# Redesigning a minibinder against bacterial acylphosphatase

Our target was a bacterial acylphosphatase, a small enzyme that hydrolyses acyl phosphates. The binding site spanned the end of a helix, part of a strand and several neighbouring loops.

Target sequence: MQRCFVRVSGKVQGVWYRASAKARAQELGLTGYVKNLEDGQVALVLQGAEPAVAQMLDWCAQGPEQAKVDRVFVDDDWGDEIFLDFSVED

Starting binder, 88 residues: QSERERRRKLRRFLRRLRAFIGRARRLAAEFPASDRTVVELREIIARLERLIAEHGEAARFARDTTIRFAELVQALNARMLELRRAQQ

Computed backbone of the complex, before any changes:
Amino acid sequence: MQRCFVRVSGKVQGVWYRASAKARAQELGLTGYVKNLEDGQVALVLQGAEPAVAQMLDWCAQGPEQAKVDRVFVDDDWGDEIFLDFSVED
Amino acid sequence: QSERERRRKLRRFLRRLRAFIGRARRLAAEFPASDRTVVELREIIARLERLIAEHGEAARFARDTTIRFAELVQALNARMLELRRAQQ
């Protein structure tokens, strides 16, 4: 079981990144969320099995076709929240 | 006041978790009871219900308890995903 916070920089807002991330996370059985940040980055929380998190992190570095990802920052800080699904948040 | 907020958050989580378990049961009912994934799913539900009975009146979860809930929720989601794929 792994949980991490992810920040993604680049051309990642307005390119369907959040919707695509939700679909991929659901395919991998992950819970958590994805949201746009005011600074133009996308933030994610990924919670699930280590192999699924690793695959999702690989996906986050690529994004959907229209995205141009510059950097993915990962923090393994574990909070006490438990996520039952994967959602797009504002 | 901070403890009241934690209790409200925990009560909301448990309500949502019970509803989630209900959805899992309804999905499983669409498959034969002997289906391997259904059997595993129901075992996970039983373990979740035991954790709820043991910890459901706590003001907060200890870290170990939070991890146990998260692991079982992840396992339940994985079994539900398998069943949903089988319907497609």
């Amino acid at each position: 079981m792994q949980r991490c916070f992810v920040r993604v920089s680049g051309k990642v807002q307005g390119v369907w990144y959040r919707a695509s991330a939700k679909a991929r996370a659901q395919e991998l059985g992950l819970t958590g969320y994805v949201k746009n940040l005011e600074d133009g980055q996308v933030a994610l929380v990924l919670q699930g099995a280590e192999p699924a998190v690793a695959q999702m992190l690989d996906w986050c570095a690529q994004g959907p076709e229209q995205a141009k990802v510059d950097r993915v920052f990962v923090d393994d800080d574990w909070g006490d929240e438990i996520f039952l699904d994967f959602s797009v948040e504002d | 006041q901070s403890e009241r907020e934690r209790r409200r958050k925990l009560r909301r989580f448990l309500r949502r978790l019970r509803a989630f378990i209900g959805r899992a049961r309804r999905l499983a009912a669409e498959f034969p009871a002997s289906d391997r994934t259904v059997v595993e799913l129901r075992e996970i539900i039983a373990r979740l219900e035991r954790l709820i009975a043991e910890h459901g009146e706590a003001a907060r979860f200890a870290r170990d308890t939070t991890i146990r809930f998260a692991e079982l929720v992840q396992a339940l989601n994985a079994r539900m995903l398998e069943l949903r794929r089988a319907q497609q």

At the outset, the binder's first and third helices placed hydrophobic side chains around the target's Ile82 and Leu84. Binder Lys9 formed a salt bridge with target Glu81, and binder Gln74 rested against target Met1 and Gly48.

All structures and outcomes here were predicted by a model, with no experimental testing. A script chose the binder mutations, and each candidate was compared with the best so far, which we'll call the working design. Mutations were carried forward only when a candidate ranked higher.

## 1. L81Y

We began with L81Y, in the third helix, and the ranking hardly moved. Leucine had skimmed the target's Gln26, Glu27 and Gly29, whereas tyrosine settled against the first two. Binder Arg85 lost its hydrogen bond to the target's Glu27 backbone, perhaps offsetting that packing.

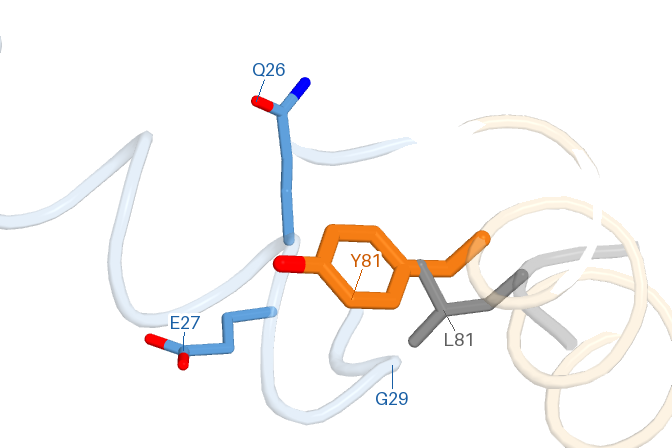
L81Y, with the old side chain in gray, the new in orange, and target Gln26, Glu27 and Gly29 in blue. Here and below, any dashes link polar atoms that lie close in one sampled model; the text counts only contacts that most of the models share.

## 2. R47G

R47G, in the second helix, ranked about level with the working design. Neither arginine nor glycine made steady contact with the target.

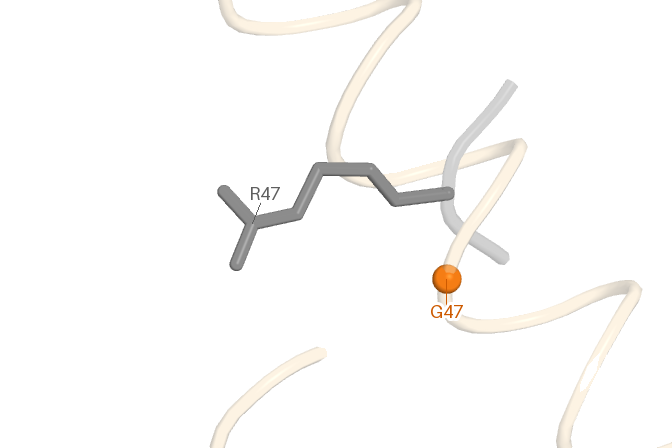
R47G, with no target residue close enough to draw.

## 3. R16I, A70F and L81Q

Together, R16I in the first helix and A70F and L81Q in the third were expected to reduce affinity. Previously, Ala70 had sat against target Ile82, while the other two only grazed the target. Phenylalanine may have crowded the interface, but the binder could not be placed confidently, and no single mutation could be blamed.

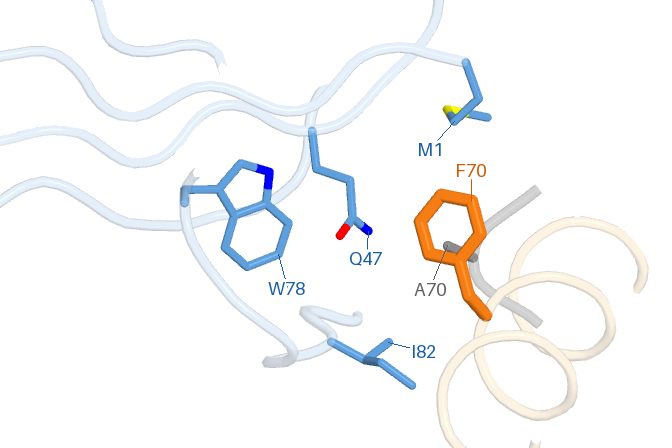
A70F beside target Met1, Gln47, Trp78 and Ile82.

## 4. K9E, R16I and F69V

Combining K9E and R16I in the first helix with F69V in the third lowered the ranking. Binder Lys9 had paired with target Glu81, and binder Phe69 had covered target Ile82. Charge repulsion and reduced packing were plausible causes, though no reliable binding pose emerged to support either.

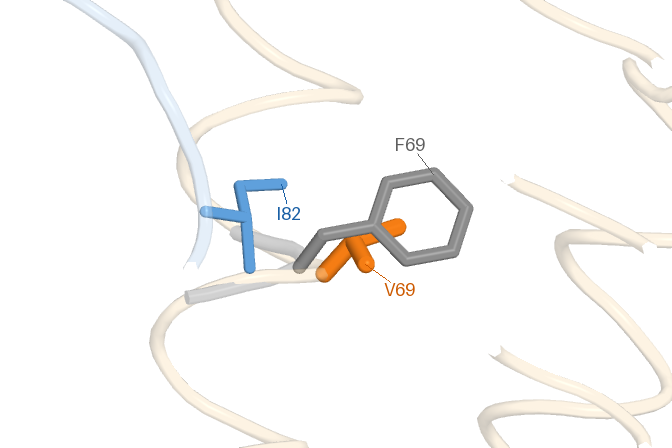
F69V beside target Ile82.

## 5. S2T

S2T, at the start of the first helix, made little difference to the ranking. It exchanged two small polar residues, neither steadily touching the target.

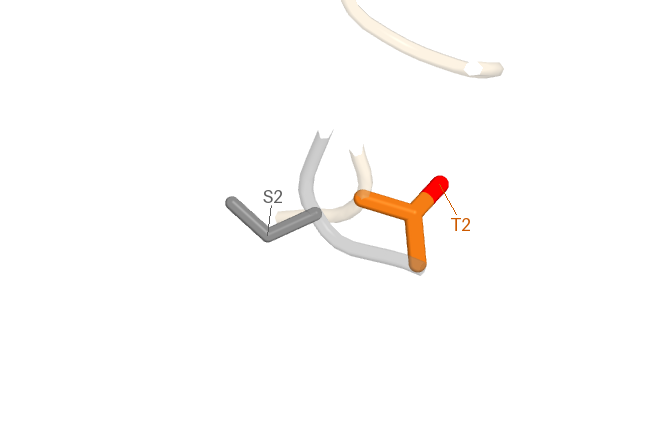
S2T, with no target residue nearby.

## 6. L10I

With L10I, also in the first helix, the ranking held steady. Neither isomer engaged the target, although binder Phe13 lost its contact with target Leu84.

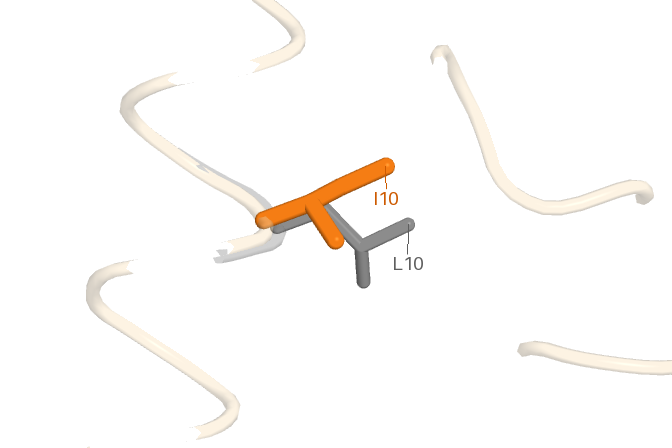
L10I, with no target residue in range.

## 7. I67T

The third-helix mutation I67T left predicted affinity about the same. Isoleucine had no steady partner on the target, and the more polar threonine merely brushed target Arg3.

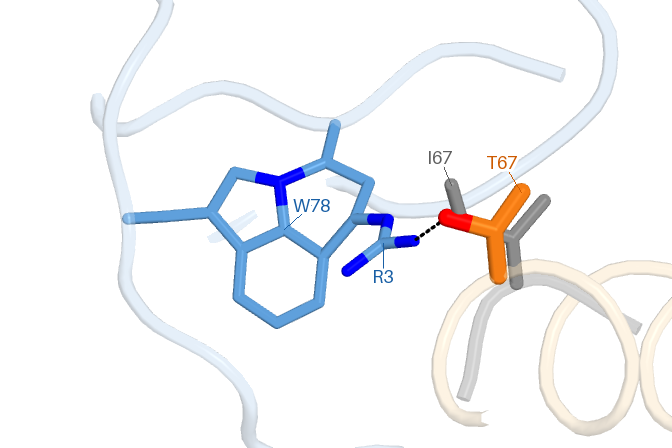
I67T near target Arg3 and Trp78.

## 8. L14V

Shortening a first-helix side chain with L14V produced a near tie. This position lacked steady target contact both before and after.

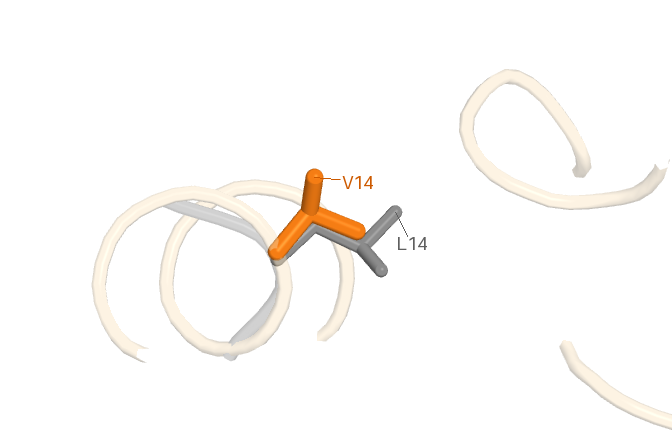
L14V, with no target residue near enough to show.

## 9. S2T, A78L and L81Y

This candidate combined S2T with the third-helix mutations A78L and L81Y, and it ranked far higher. Leu78 reached target Gly29, which alanine had not, and Tyr81 lay against target Gln26 and Glu27. Binder Thr2 remained uninvolved.

Other binder contacts shifted too. Gln74 left target Met1, now met by Ala70, and gained packing on target Gly29 and a hydrogen bond to the target's Ala49 backbone. Thr66 lost target Asp80, and Arg85 again lost its hydrogen bond.

Glycine leaves backbone exposed, so leucine plausibly covered an open patch. But although S2T and L81Y had been neutral separately, A78L was never tried alone, so the credit belonged to the combination. All three entered the working design.

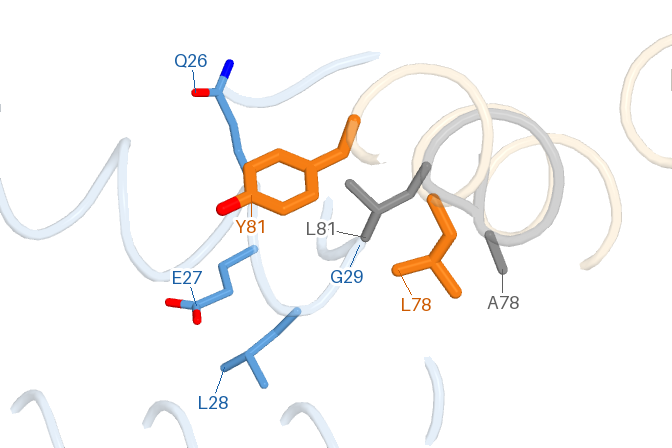
L81Y and A78L beside target Gln26, Glu27, Leu28 and Gly29.

## 10. F20I

F20I, in the first helix, was expected to reduce affinity sharply. Yet isoleucine kept phenylalanine's contact with target Leu84, and binder Ile67 gained one with target Met1. The contacts did not explain the drop; isoleucine's branching near the backbone may have suited this helix poorly.

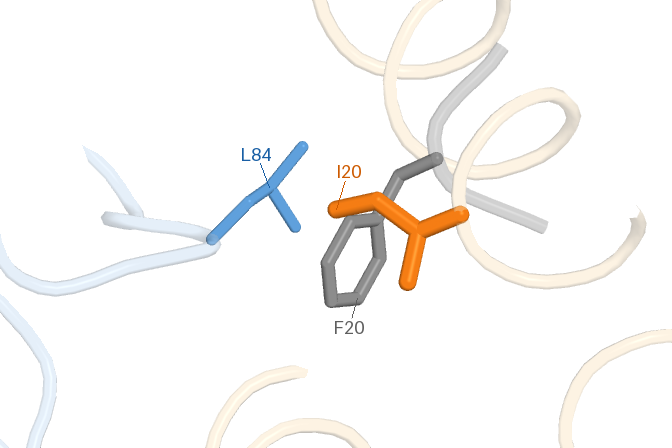
F20I beside target Leu84.

## 11. Q1E

At the binder's amino terminus, Q1E left the ranking essentially unchanged. Neither the amide nor the charged carboxylate found a steady target partner.

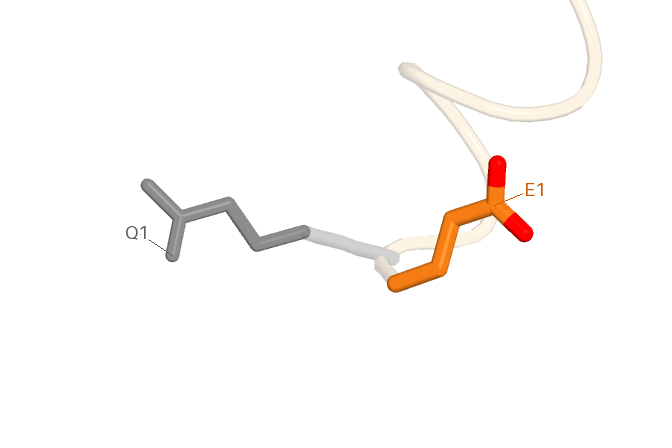
Q1E, with the old binder overlaid on the new pose and no target residue nearby.

## 12. Q74Y

Back in the third helix, Q74Y ranked about the same as the working design. Tyrosine retained packing on target Gly29, Gly48 and Ala49 and added Met1 and Ala52, while its hydrogen bond went to the target backbone at Leu28 instead of Ala49. Binder Ala70 lost target Met1. Broader contact brought no predicted advantage.

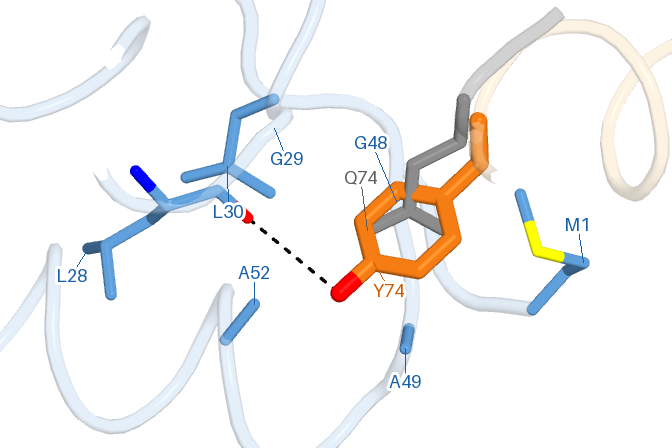
Q74Y among target Met1, Leu28, Gly29, Gly48, Ala49 and Ala52.

## 13. L78Y

One turn along, L78Y ranked far lower. Both side chains contacted target Gly29, but binder Gln74 lost its hydrogen bond to the target's Ala49 backbone. The bulkier ring may have disturbed its neighbour's fit.

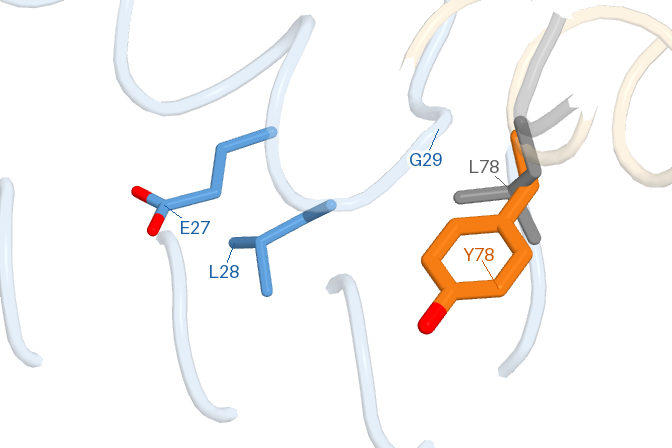
L78Y beside target Glu27, Leu28 and Gly29.

## 14. Q74N

Q74N shortened the third-helix amide by one methylene and was expected to enhance affinity greatly. Glutamine had lain across target Gly29, Gly48 and Ala49, bonding to the Ala49 backbone. Asparagine instead nestled against target Met1 and Gln47, hydrogen bonding to the backbones of Gly29 and Gln47 and the side chains of Thr31 and Gln47.

An amide both donates and accepts hydrogen bonds, and the shorter reach apparently matched these partners. Binder Arg63 also gained target Trp78 and binder Ile67 gained target Met1, while binder Leu17 lost target Leu84. Q74N was carried forward.

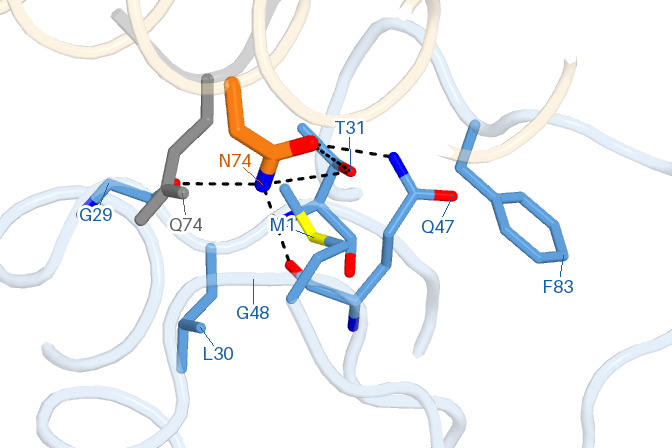
Q74N among target Met1, Gly29, Thr31, Gln47 and Gly48.

## 15. T66Y

Early in the third helix, T66Y lowered the ranking. Threonine had contacted target Ile82, and tyrosine added Asp80. The extra contact did not explain the decline, though a large ring might have hindered that carboxylate's access to water.

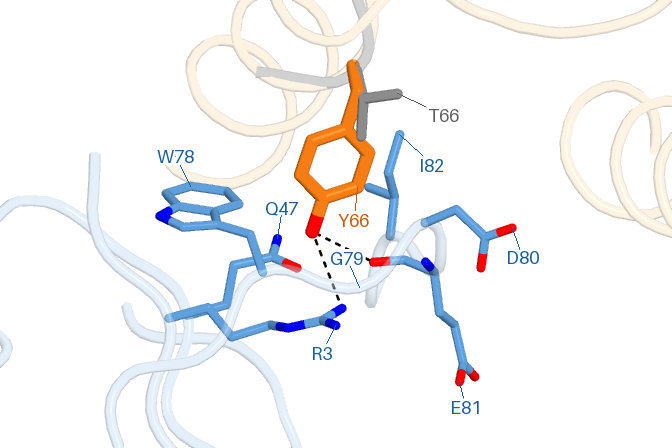
T66Y near target Trp78, Asp80, Glu81 and Ile82.

## 16. F13D, F69S and L78F

A candidate carrying F13D in the first helix, with F69S and L78F in the third, ranked far lower. Asp13 kept target Ile82 but lost Leu84, Ser69 scarcely reached target Ile82, and Phe78 stayed on target Gly29. Binder Ile67 and Ala70 both lost target Met1. Stripping hydrophobic cover probably hurt, although the three effects could not be separated.

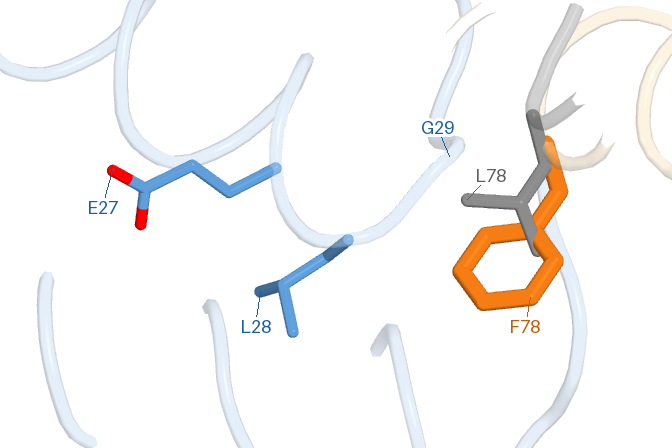
L78F beside target Glu27, Leu28 and Gly29.

## 17. R63E, N74I and L78E

R63E, N74I and L78E, all in the third helix, were together expected to reduce affinity substantially. Glu63 lost arginine's contact with target Trp78, and Glu78 only grazed target Gly29. Ile74 fitted against target Met1, Gln47 and Gly48, but without asparagine's hydrogen bonds. Any of these losses could have contributed, as could added negative charge near an acidic surface.

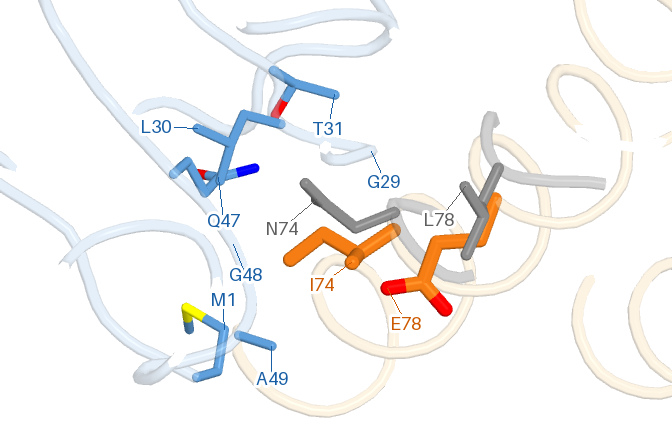
N74I and L78E near target Met1, Gly29, Thr31, Gln47 and Gly48.

## 18. T66F

Returning to position 66, T66F ranked below the working design. Like tyrosine, phenylalanine kept target Ile82 and added Asp80. The shared decline suggested that aromatic bulk mattered more than tyrosine's hydroxyl.

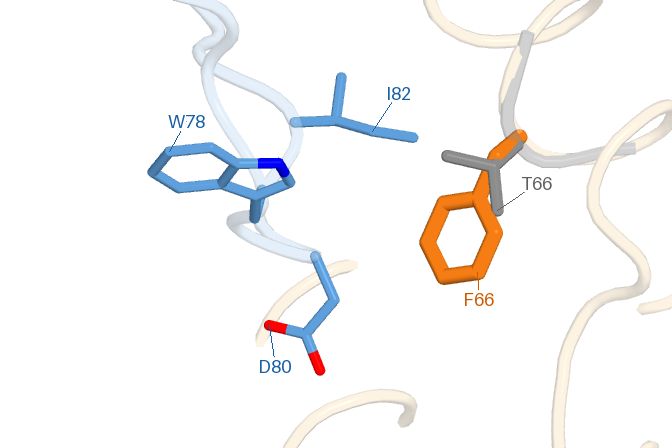
T66F beside target Trp78, Asp80 and Ile82.

## 19. F20L

F20L, in the first helix, ranked higher and joined the working design. Leucine only brushed target Leu84, where phenylalanine had packed, while binder Asn74 gained contact with target Gly48.

Recall that isoleucine had kept the Leu84 contact yet ranked far lower, albeit before Q74N. Direct packing therefore explained neither result. Leucine, which favours helices, may have let the binder settle more comfortably.

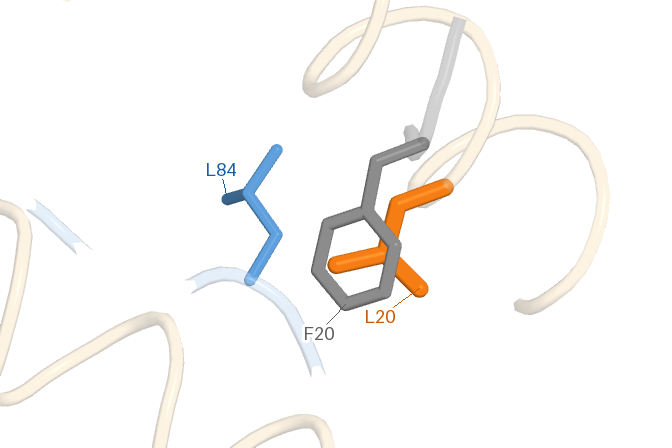
F20L beside target Leu84.

## The resulting design

The best design overall carried S2T, F20L, Q74N, A78L and L81Y. It ranked far higher than the start, and its interface was predicted with confidence.

Final sequence: QTERERRRKLRRFLRRLRALIGRARRLAAEFPASDRTVVELREIIARLERLIAEHGEAARFARDTTIRFAELVNALNLRMYELRRAQQ

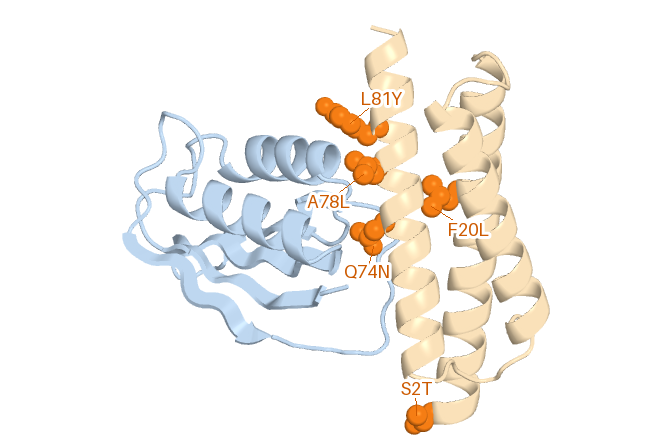
The final complex, with the target in pale blue, the binder in pale orange and side chains that differ from the start as orange spheres.

So what did this target want from a binder? The predictions favoured hydrophobic cover for its Ile82 and Leu84, supplied by binder Phe13, Leu17, Phe61, Phe69 and Val73, with Asn77 hydrogen bonding to the target's Leu84 backbone. Binder Ile67, Ala70 and Glu71 gathered around target Met1.

At binder position 74, they favoured asparagine, a short amide able to hydrogen bond with target Gly29, Thr31 and Gln47. Further along, they favoured the combination that placed Leu78 over target Gly29 and Tyr81 against target Gln26 and Glu27. Leucine was preferred at binder position 20, and compact threonine at 66.

The predictions argued against isoleucine at 20, aromatic rings at 66 and tyrosine at 78. More tentatively, because these mutations came in groups, they also argued against making the hydrophobic patch polar, enlarging binder Ala70, or adding negative charge along the binding face.